# A minibinder against the Skunavirus HNH endonuclease

The binder covers a patch at the N-terminal end of the Skunavirus HNH endonuclease, where β-strands present aromatic and aliphatic side chains bordered by lysines and glutamates. The 67-residue minibinder meets this surface with its own strands, a loop and a helix.

Target sequence: MFKIYKEKYVVYDNGDVYIIGTKEVRKLKPWVTNSDYKQVNINRKSEYLHRVIIEAFRGKSDMQVDHIDGNKNNNTLKNLQYLTQQENTAKSIGYKVEYDGKVYNSMAALARELGMSAAGVRKQFQRSGFLRGKEIIKK

Starting binder: MKYIYYFKEENGKLKKVDELPNVKVKPGKLYEVEIDGEFYLVINLEKFSKKLREGLFDILKDYIEEQ

Here is the predicted structure of the unmutated complex.
């Protein structure tokens, strides 16, 4: 399946993008930045390829774009979804944790048991993997 | 000499159709248009070179229905 993007690009759901140039139709060749995301030039601006693909098929959104399989090189439409900031946070912390011999359904559940903020617990986990001298273990 | 092509999108394919009313298309542009719940691709080939026209239909050919 394909969509017309900005009146001169043909965007395929497999992640391929063509430009209708002045002399020829040619396939865009993405490049990779330090963030490992693929980029292409669209109307003289660098754009993330995942943004171009998902916008062409599902419209513009200010939401973040997520690679469902975690592979930033896989910009097929089926592998892309819009996520709110809350959904991205939940995906990041939707794992179980073990702490002091008990298993909790999430970092937030652990924080509630301890009477601490979830943000504070996550910060300590990111710094050292320990909270109050005891290890937090992802399950 | 025909420069403007209208296609109805149907089941992942493009079917040539007659001129769509009230659709203005700039020379050298492609438009996707929704009319009464149906999707159409409109192509104005004015100012396209022969090579550019061939290149465009080359990438679309697998989607265009015969006839």
């Amino acid at each position: 399946m394909f969509k017309i993007y900005k009146e001169k690009y043909v965007v395929y759901d497999n992640g391929d993008v063509y430009i209708i140039g002045t002399k020829e139709v040619r396939k865009l060749k993405p490049w990779v930045t330090n963030s490992d995301y693929k980029q292409v030039n669209i109307n003289r601006k660098s754009e993330y390829l995942h943004r171009v693909i998902i916008e062409a098929f599902r419209g513009k959104s200010d939401m973040q774009v997520d690679h469902i399989d975690g592979n930033k090189n896989n910009n097929t439409l089926k592998n892309l979804q819009y996520l709110t900031q809350q959904e991205n946070t939940a995906k990041s912390i939707g794992y179980k944790v073990e702490y002091d011999g008990k298993v909790y359904n999430s970092m937030a559940a652990l924080a509630r048991e301890l009477g601490m903020s979830a943000a504070g617990v996550r910060k300590q986990f990111q710094r050292s993997g320990f909270l109050r001298g005891k290890e937090i273990i992802k399950k | 000499m025909k420069y403007i092509y209208y296609f109805k999108e149907e089941n992942g394919k493009l079917k040539k159709v007659d001129e769509l009313p009230n659709v203005k298309v700039k020379p050298g542009k492609l438009y996707e248009v929704e009319i009464d719940g149906e999707f159409y691709l409109v192509i104005n080939l004015e100012k396209f070179s022969k090579k550019l026209r061939e290149g465009l239909f080359d990438i679309l050919k697998d989607y265009i229905e015969e006839q």

At the start, binder strand residues L14, L30 and L41 together cover target F2, I4 and I20. The binder's helix runs from L52, beside target E24, to Y63, against target F2 and Y12. Residues below belong to the binder unless marked as the target's.

All structures here are predicted, and each verdict on binding is computed from them rather than measured.

## 1. L30→F and L56→I

This variant is a poorer predicted binder than the starting design. Originally, L30 on strand 3 rests against target I4 and I20, and L56 on the helix also meets target I20. The variant cannot be placed reliably. A larger ring and a β-branched side chain may fit this hydrophobic patch less well than leucines do, though either mutation could be responsible.

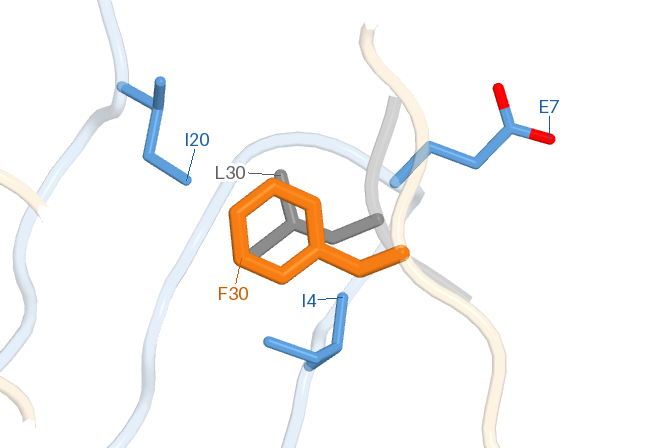
L30→F beside target I4, E7 and I20, with the old side chain in gray, the new one in orange and target residues in blue. Only one of the repeated predictions is pictured each time, with dashes for its possible hydrogen bonds; the discussion ignores those that don't recur across predictions.

## 2. Y31→R and F48→M

The calculation favors this pair, and the variant becomes the current lead. Y31 on strand 3 lies against target E7, whereas R31 only grazes target I4. In the loop, M48 retains little of the contact F48 has with target I20.

These lighter contacts do not explain the gain. It may arise elsewhere: Y63 now meets target M1 and hydrogen-bonds to its backbone, although K29 also comes near the like charge of target K8.

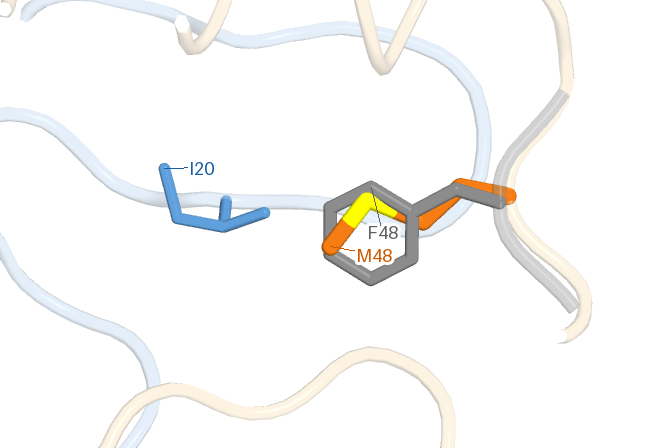
F48→M beside target I20.

## 3. L52→Y and Y63→M

Together, these helix mutations are strongly disfavored by the calculation. In the current lead, L52 touches target I20, E24 and V25, while Y63 lies against target M1, F2 and Y12. No dependable pose emerges for the variant. Tyrosine may crowd position 52, and methionine at 63 has neither the ring nor the hydroxyl that bonds to the target backbone.

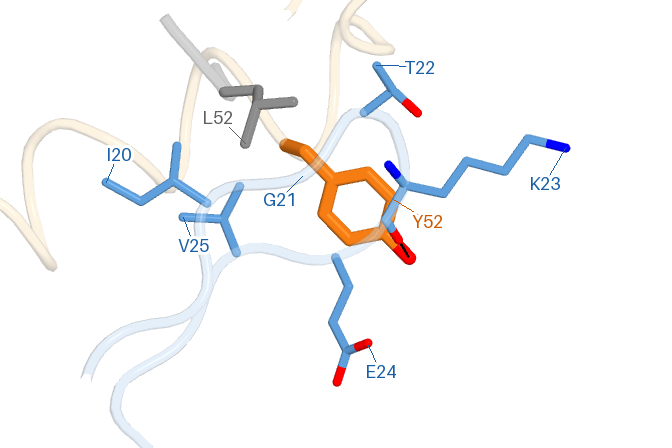
L52→Y with the target segment from I20 to V25.

## 4. L30→K

Lysine at position 30 gives a poorer predicted binder. L30 covers target I4 and shares a backbone hydrogen bond with target E7, but K30 merely brushes target E7. Nearby, K29 and E32 lose their packing against target E7 and K3, respectively.

New contacts, including a salt bridge from K51 to target E24, do not compensate. Putting a charge where leucine covers a hydrophobic surface probably loosens this stretch of strand 3.

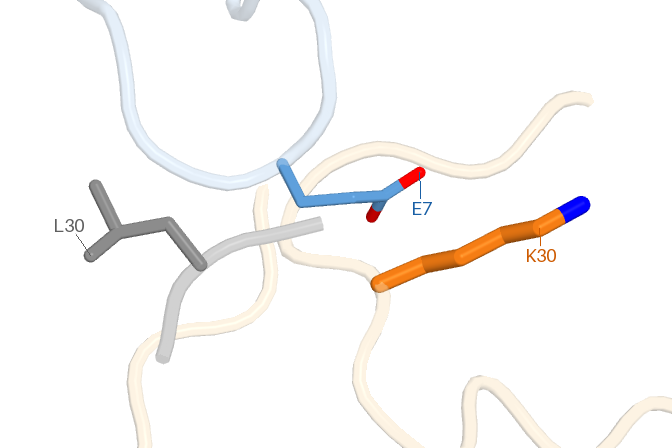
L30→K near target E7, with the earlier binder laid onto the new pose.

## 5. L30→Y and L52→F

The variant with both aromatic side chains is a far poorer predicted binder. Its placement is too uncertain to show what replaces the contacts of L30 with target I4, or of L52 with target I20, E24 and V25. Phenylalanine and tyrosine both offer nonpolar surface, so size or shape is the likelier problem, at one site or both.

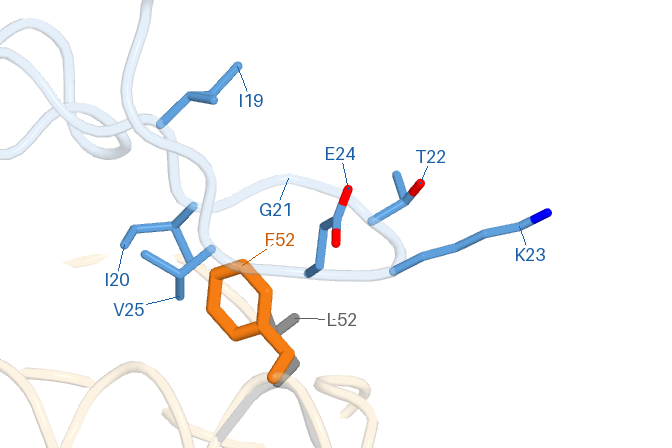
L52→F with target I19 through V25, the variant laid onto the earlier design's pose.

## 6. R31→W and E32→V

These neighboring mutations on strand 3 are disfavored by the calculation. E32 lies along target K3 and I4 and hydrogen-bonds to the latter's backbone. V32 keeps only the packing against target I4, and W31 finds no lasting contact.

The backbone bond between L30 and target E7 also disappears, while K51 gains a salt bridge to target E24. Reduced hydrogen bonding along the strand plausibly accounts for the decline.

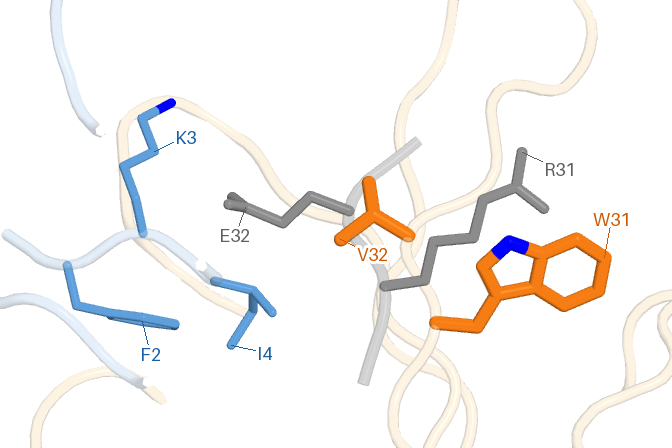
E32→V and R31→W with target F2, K3 and I4.

## 7. L30→Y and L52→Y

Tyrosine at both positions makes a much poorer predicted binder, with no trustworthy pose. The mutations again remove the leucines facing target I4 and the target segment from I20 to V25. Adding a hydroxyl to the ring at 52 does not rescue the combination in variant 5, which fits a problem of bulk, although the shared L30→Y could explain both results.

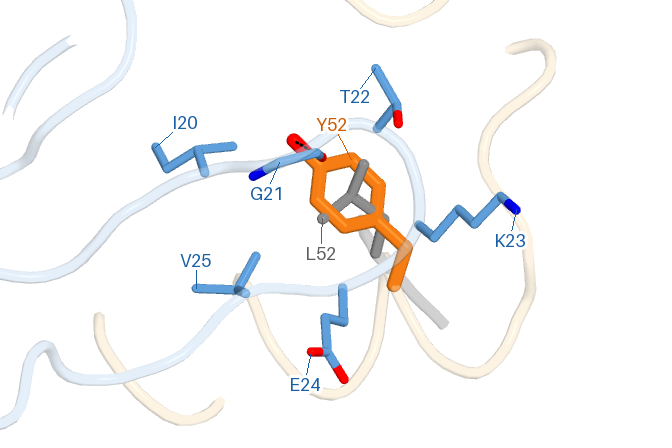
L52→Y alongside target I20 through V25.

## 8. E32→Q and Y63→K

The calculation disfavors this variant. Q32 reproduces the contacts of E32, including the hydrogen bond to the backbone of target I4, which an amide can also make. K63 keeps only target F2, giving up target M1 and Y12. The contacts point to the missing tyrosine as the likelier cost, but an effect of removing the charge at 32 cannot be excluded.

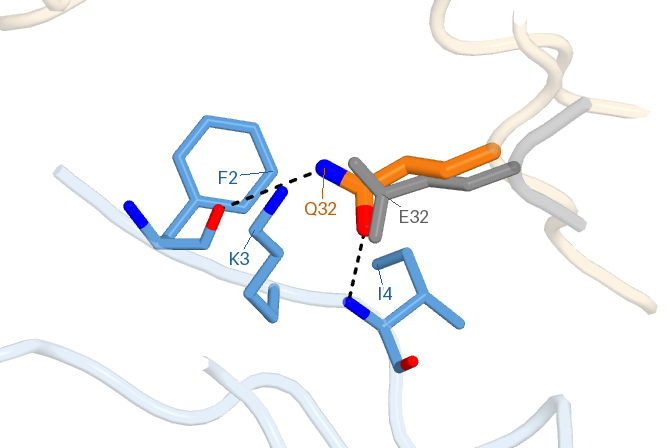
E32→Q next to target F2, K3 and I4.

## 9. L30→Y and E32→I

This pair is heavily disfavored by the calculation. In the current lead, both positions touch target I4, and the E32 side chain bonds to its backbone. The variant has no reliable placement from which to read contacts. Isoleucine cannot supply that side-chain hydrogen bond, and tyrosine may be too large at 30, so strand 3 may suffer at both sites.

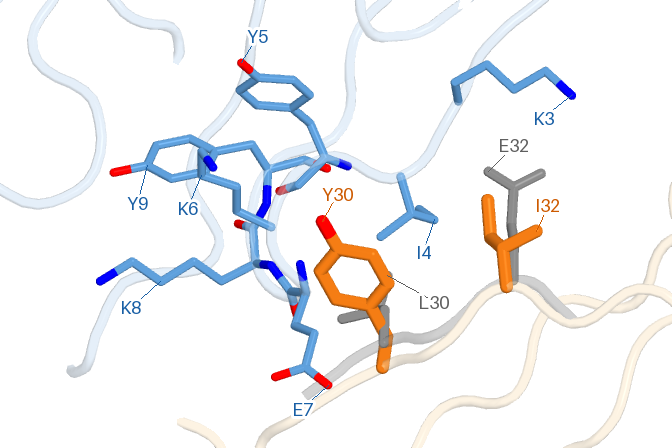
L30→Y and E32→I with target K3 through Y9, the variant laid onto the earlier design's pose.

## 10. L30→R and Y63→E

Introducing these charges yields a far poorer predicted binder, whose position on the target is unresolved. L30 normally covers target I4, and Y63 covers target M1, F2 and Y12. Burying a charged group against such largely nonpolar partners means stripping away its water with little in return, a plausible penalty for either mutation.

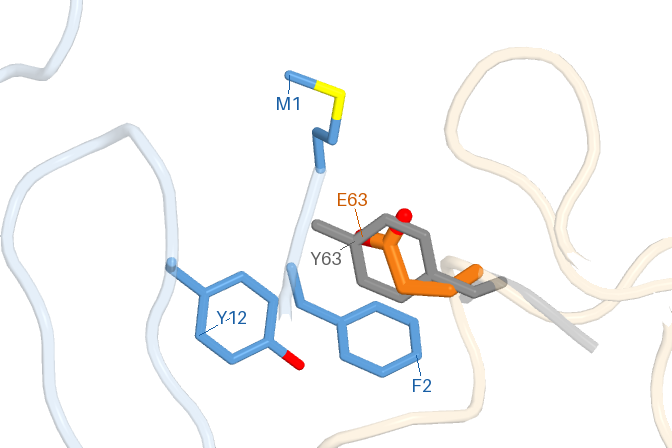
Y63→E with target M1, F2 and Y12.

## 11. F39→N and G55→A

This variant is a better predicted binder and takes over as the current lead. Position 39, on strand 4, has no consistent target contact before or after. On the helix, G55 hardly reaches target V25, whereas the methyl group of A55 rests against it. L52 also trades target I20 and V25 for target T22.

Alanine's added contact and greater helix propensity could both help, but an indirect contribution from N39 is also possible.

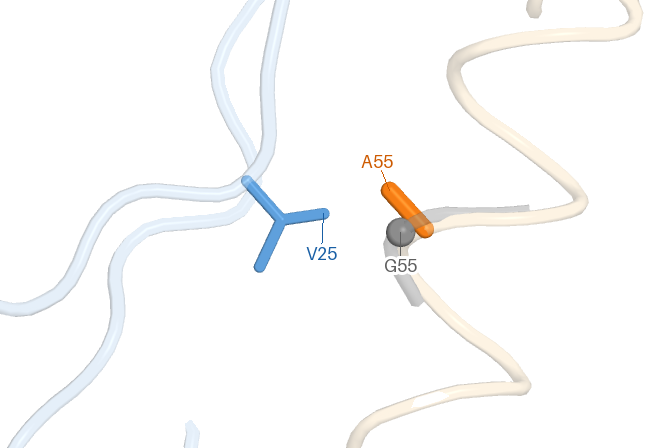
G55→A beside target V25.

## 12. L30→K

On the current lead, this mutation is strongly disfavored by the calculation. Here L30 touches both target I4 and I20 and keeps its backbone bond to target E7. With lysine, the binder has no well-defined pose. As in variant 4, the mutation stands alone, supporting the inference that this hydrophobic site accommodates a charged side chain poorly.

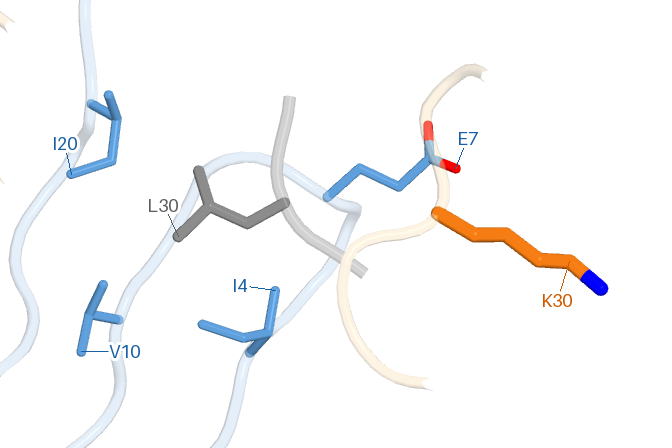
L30→K with target I4, E7, V10 and I20, the variant laid onto the earlier design's pose.

## 13. I59→V and Y63→Q

A poorer predicted binder results from these helix mutations. I59 reaches target V10, Y18 and V25. The shorter V59 lies against target Y12 and Y18, and its backbone still bonds to target Y12. Q63 retains target F2 but loses target M1 and Y12, much as K63 does. Thinner hydrophobic coverage is a reasonable explanation, though the share of each mutation is unknown.

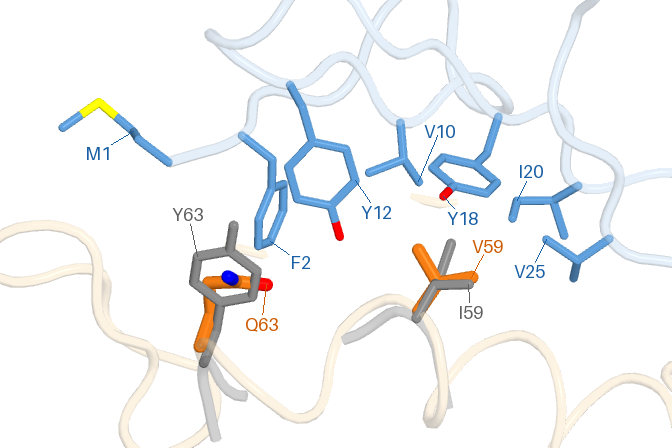
I59→V and Y63→Q with target M1, F2, V10, Y12, Y18, I20 and V25.

## 14. L52→A

The calculation strongly favors alanine here, and this variant becomes the current lead. L52 touches target T22 and E24, while A52 sits against target K23 and E24. S49, in the binder's loop, gains hydrogen bonds to the backbone of target T22 and K23, although I59 loses contact with target V25.

The smaller side chain appears to let the two loops approach closely enough to bond. This also fits the poor results with rings at 52, though those variants carry other mutations.

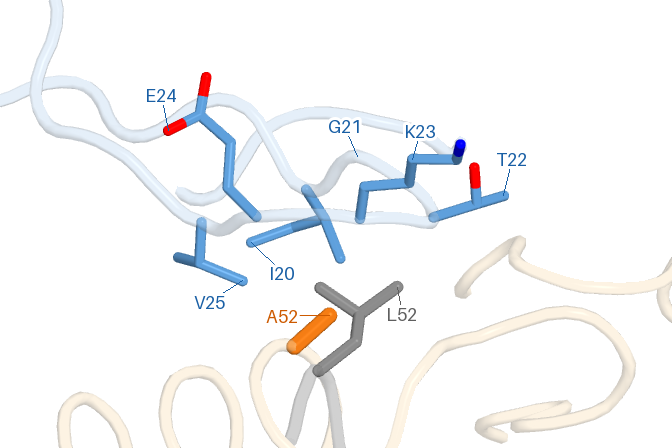
L52→A with the target segment from I20 to V25.

## 15. A55→G

Restoring glycine leaves predicted binding about the same, and the current lead keeps A55. Contact with target V25 fades, while K51 gains packing and a salt bridge with target E24. These changes may offset each other, or the methyl group may matter little once position 52 is alanine.

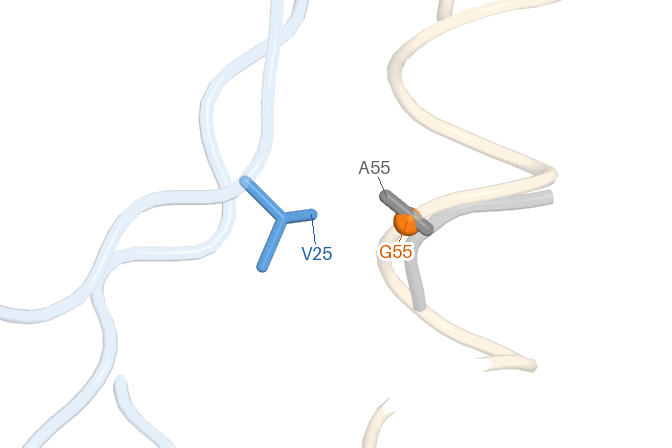
A55→G next to target V25.

## 16. K47→G

The calculation is essentially indifferent to this loop mutation, so K47 stays. Lysine and glycine alike only skim target T22. Removing the long, charged side chain therefore sacrifices little contact, suggesting that this position is peripheral to the interface.

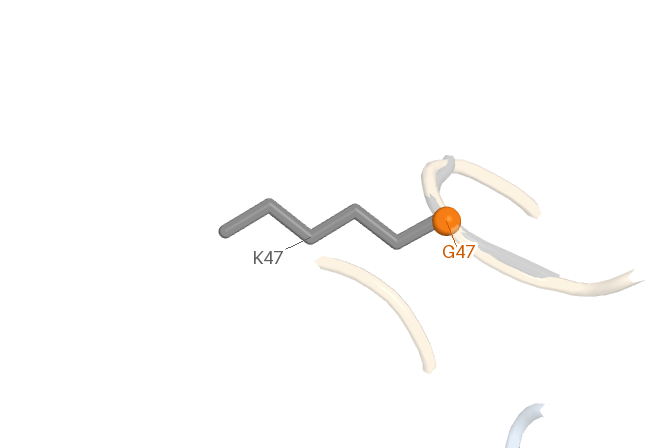
K47→G, with no target residue close enough to be drawn.

## 17. I59→L

The leucine variant is about as good a predicted binder as the current lead, which retains I59. L59 preserves the packing against target V10 and Y18 and the bond from its own backbone to target Y12. It also leans on that tyrosine, without evident benefit. Either isomer seems able to fill this hydrophobic site.

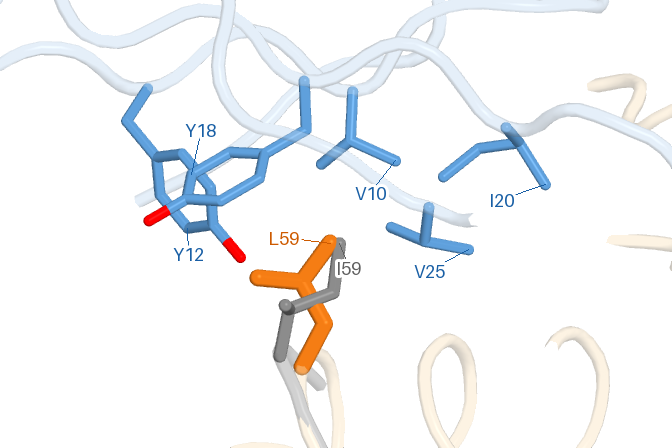
I59→L with target V10, Y12, Y18, I20 and V25.

## 18. I59→L and L60→H

This combination is disfavored by the calculation. L60 covers target F2, whereas H60 hydrogen-bonds to target Y12 and lies against target Y12, Y18 and I20. L59 shifts to target Y18, V25 and R26. E9 gains bonds to the backbone of target M1 and F2, but L30 loses its bond to target E7.

Because I59→L alone is neutral, the more polar histidine is the likely cause, apparently moving the binder into a less favorable position.

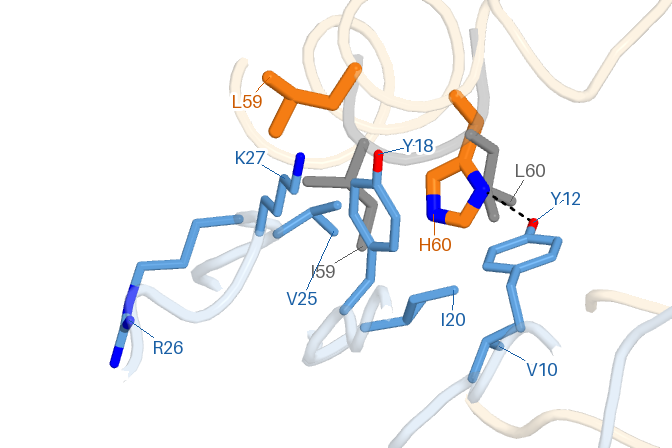
I59→L and L60→H with target V10, Y12, Y18, I20, V25, R26 and K27, the earlier binder laid onto the new pose.

## The resulting design

Variant 14 is the best overall and a far better predicted binder than the start, with a confidently modelled interface. It carries Y31→R, F39→N, F48→M, L52→A and G55→A.

Final binder: MKYIYYFKEENGKLKKVDELPNVKVKPGKLREVEIDGENYLVINLEKMSKKAREALFDILKDYIEEQ

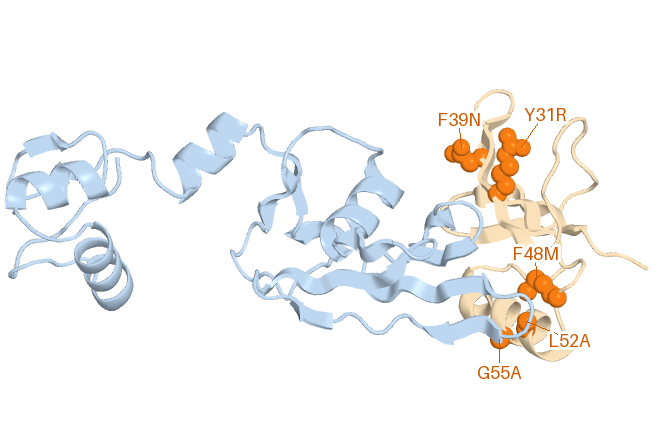
The whole final complex, with the target in pale blue, the binder in pale orange and side chains that differ from the start as orange spheres.

## What this target wants from a binder

The predictions favor aliphatic side chains over the target's hydrophobic strands. L14, L41 and L60 cover target F2, L30 and L41 cover target I4, and L30 and L56 cover target I20. Either isoleucine or leucine at 59 suits target V10 and Y18. Tyrosine at 63 spans target M1, F2 and Y12, and every variant replacing it fares worse, though always alongside another mutation.

Around this core, the predictions favor hydrogen bonds to the target backbone: from the L30 backbone to target E7, from a polar side chain such as E32 to target I4, and from S49 to target T22 and K23. The S49 bonds appear with a small residue, alanine, at 52, the clearest gain from a single mutation. Positions 47 and 55 each tolerate glycine in the final design.

The clearest thing to avoid is a positive charge at 30. Paired mutations also argue, less directly, against aromatic rings at 30 or 52, purely hydrophobic side chains at 32, histidine at 60 and removal of the tyrosine at 63.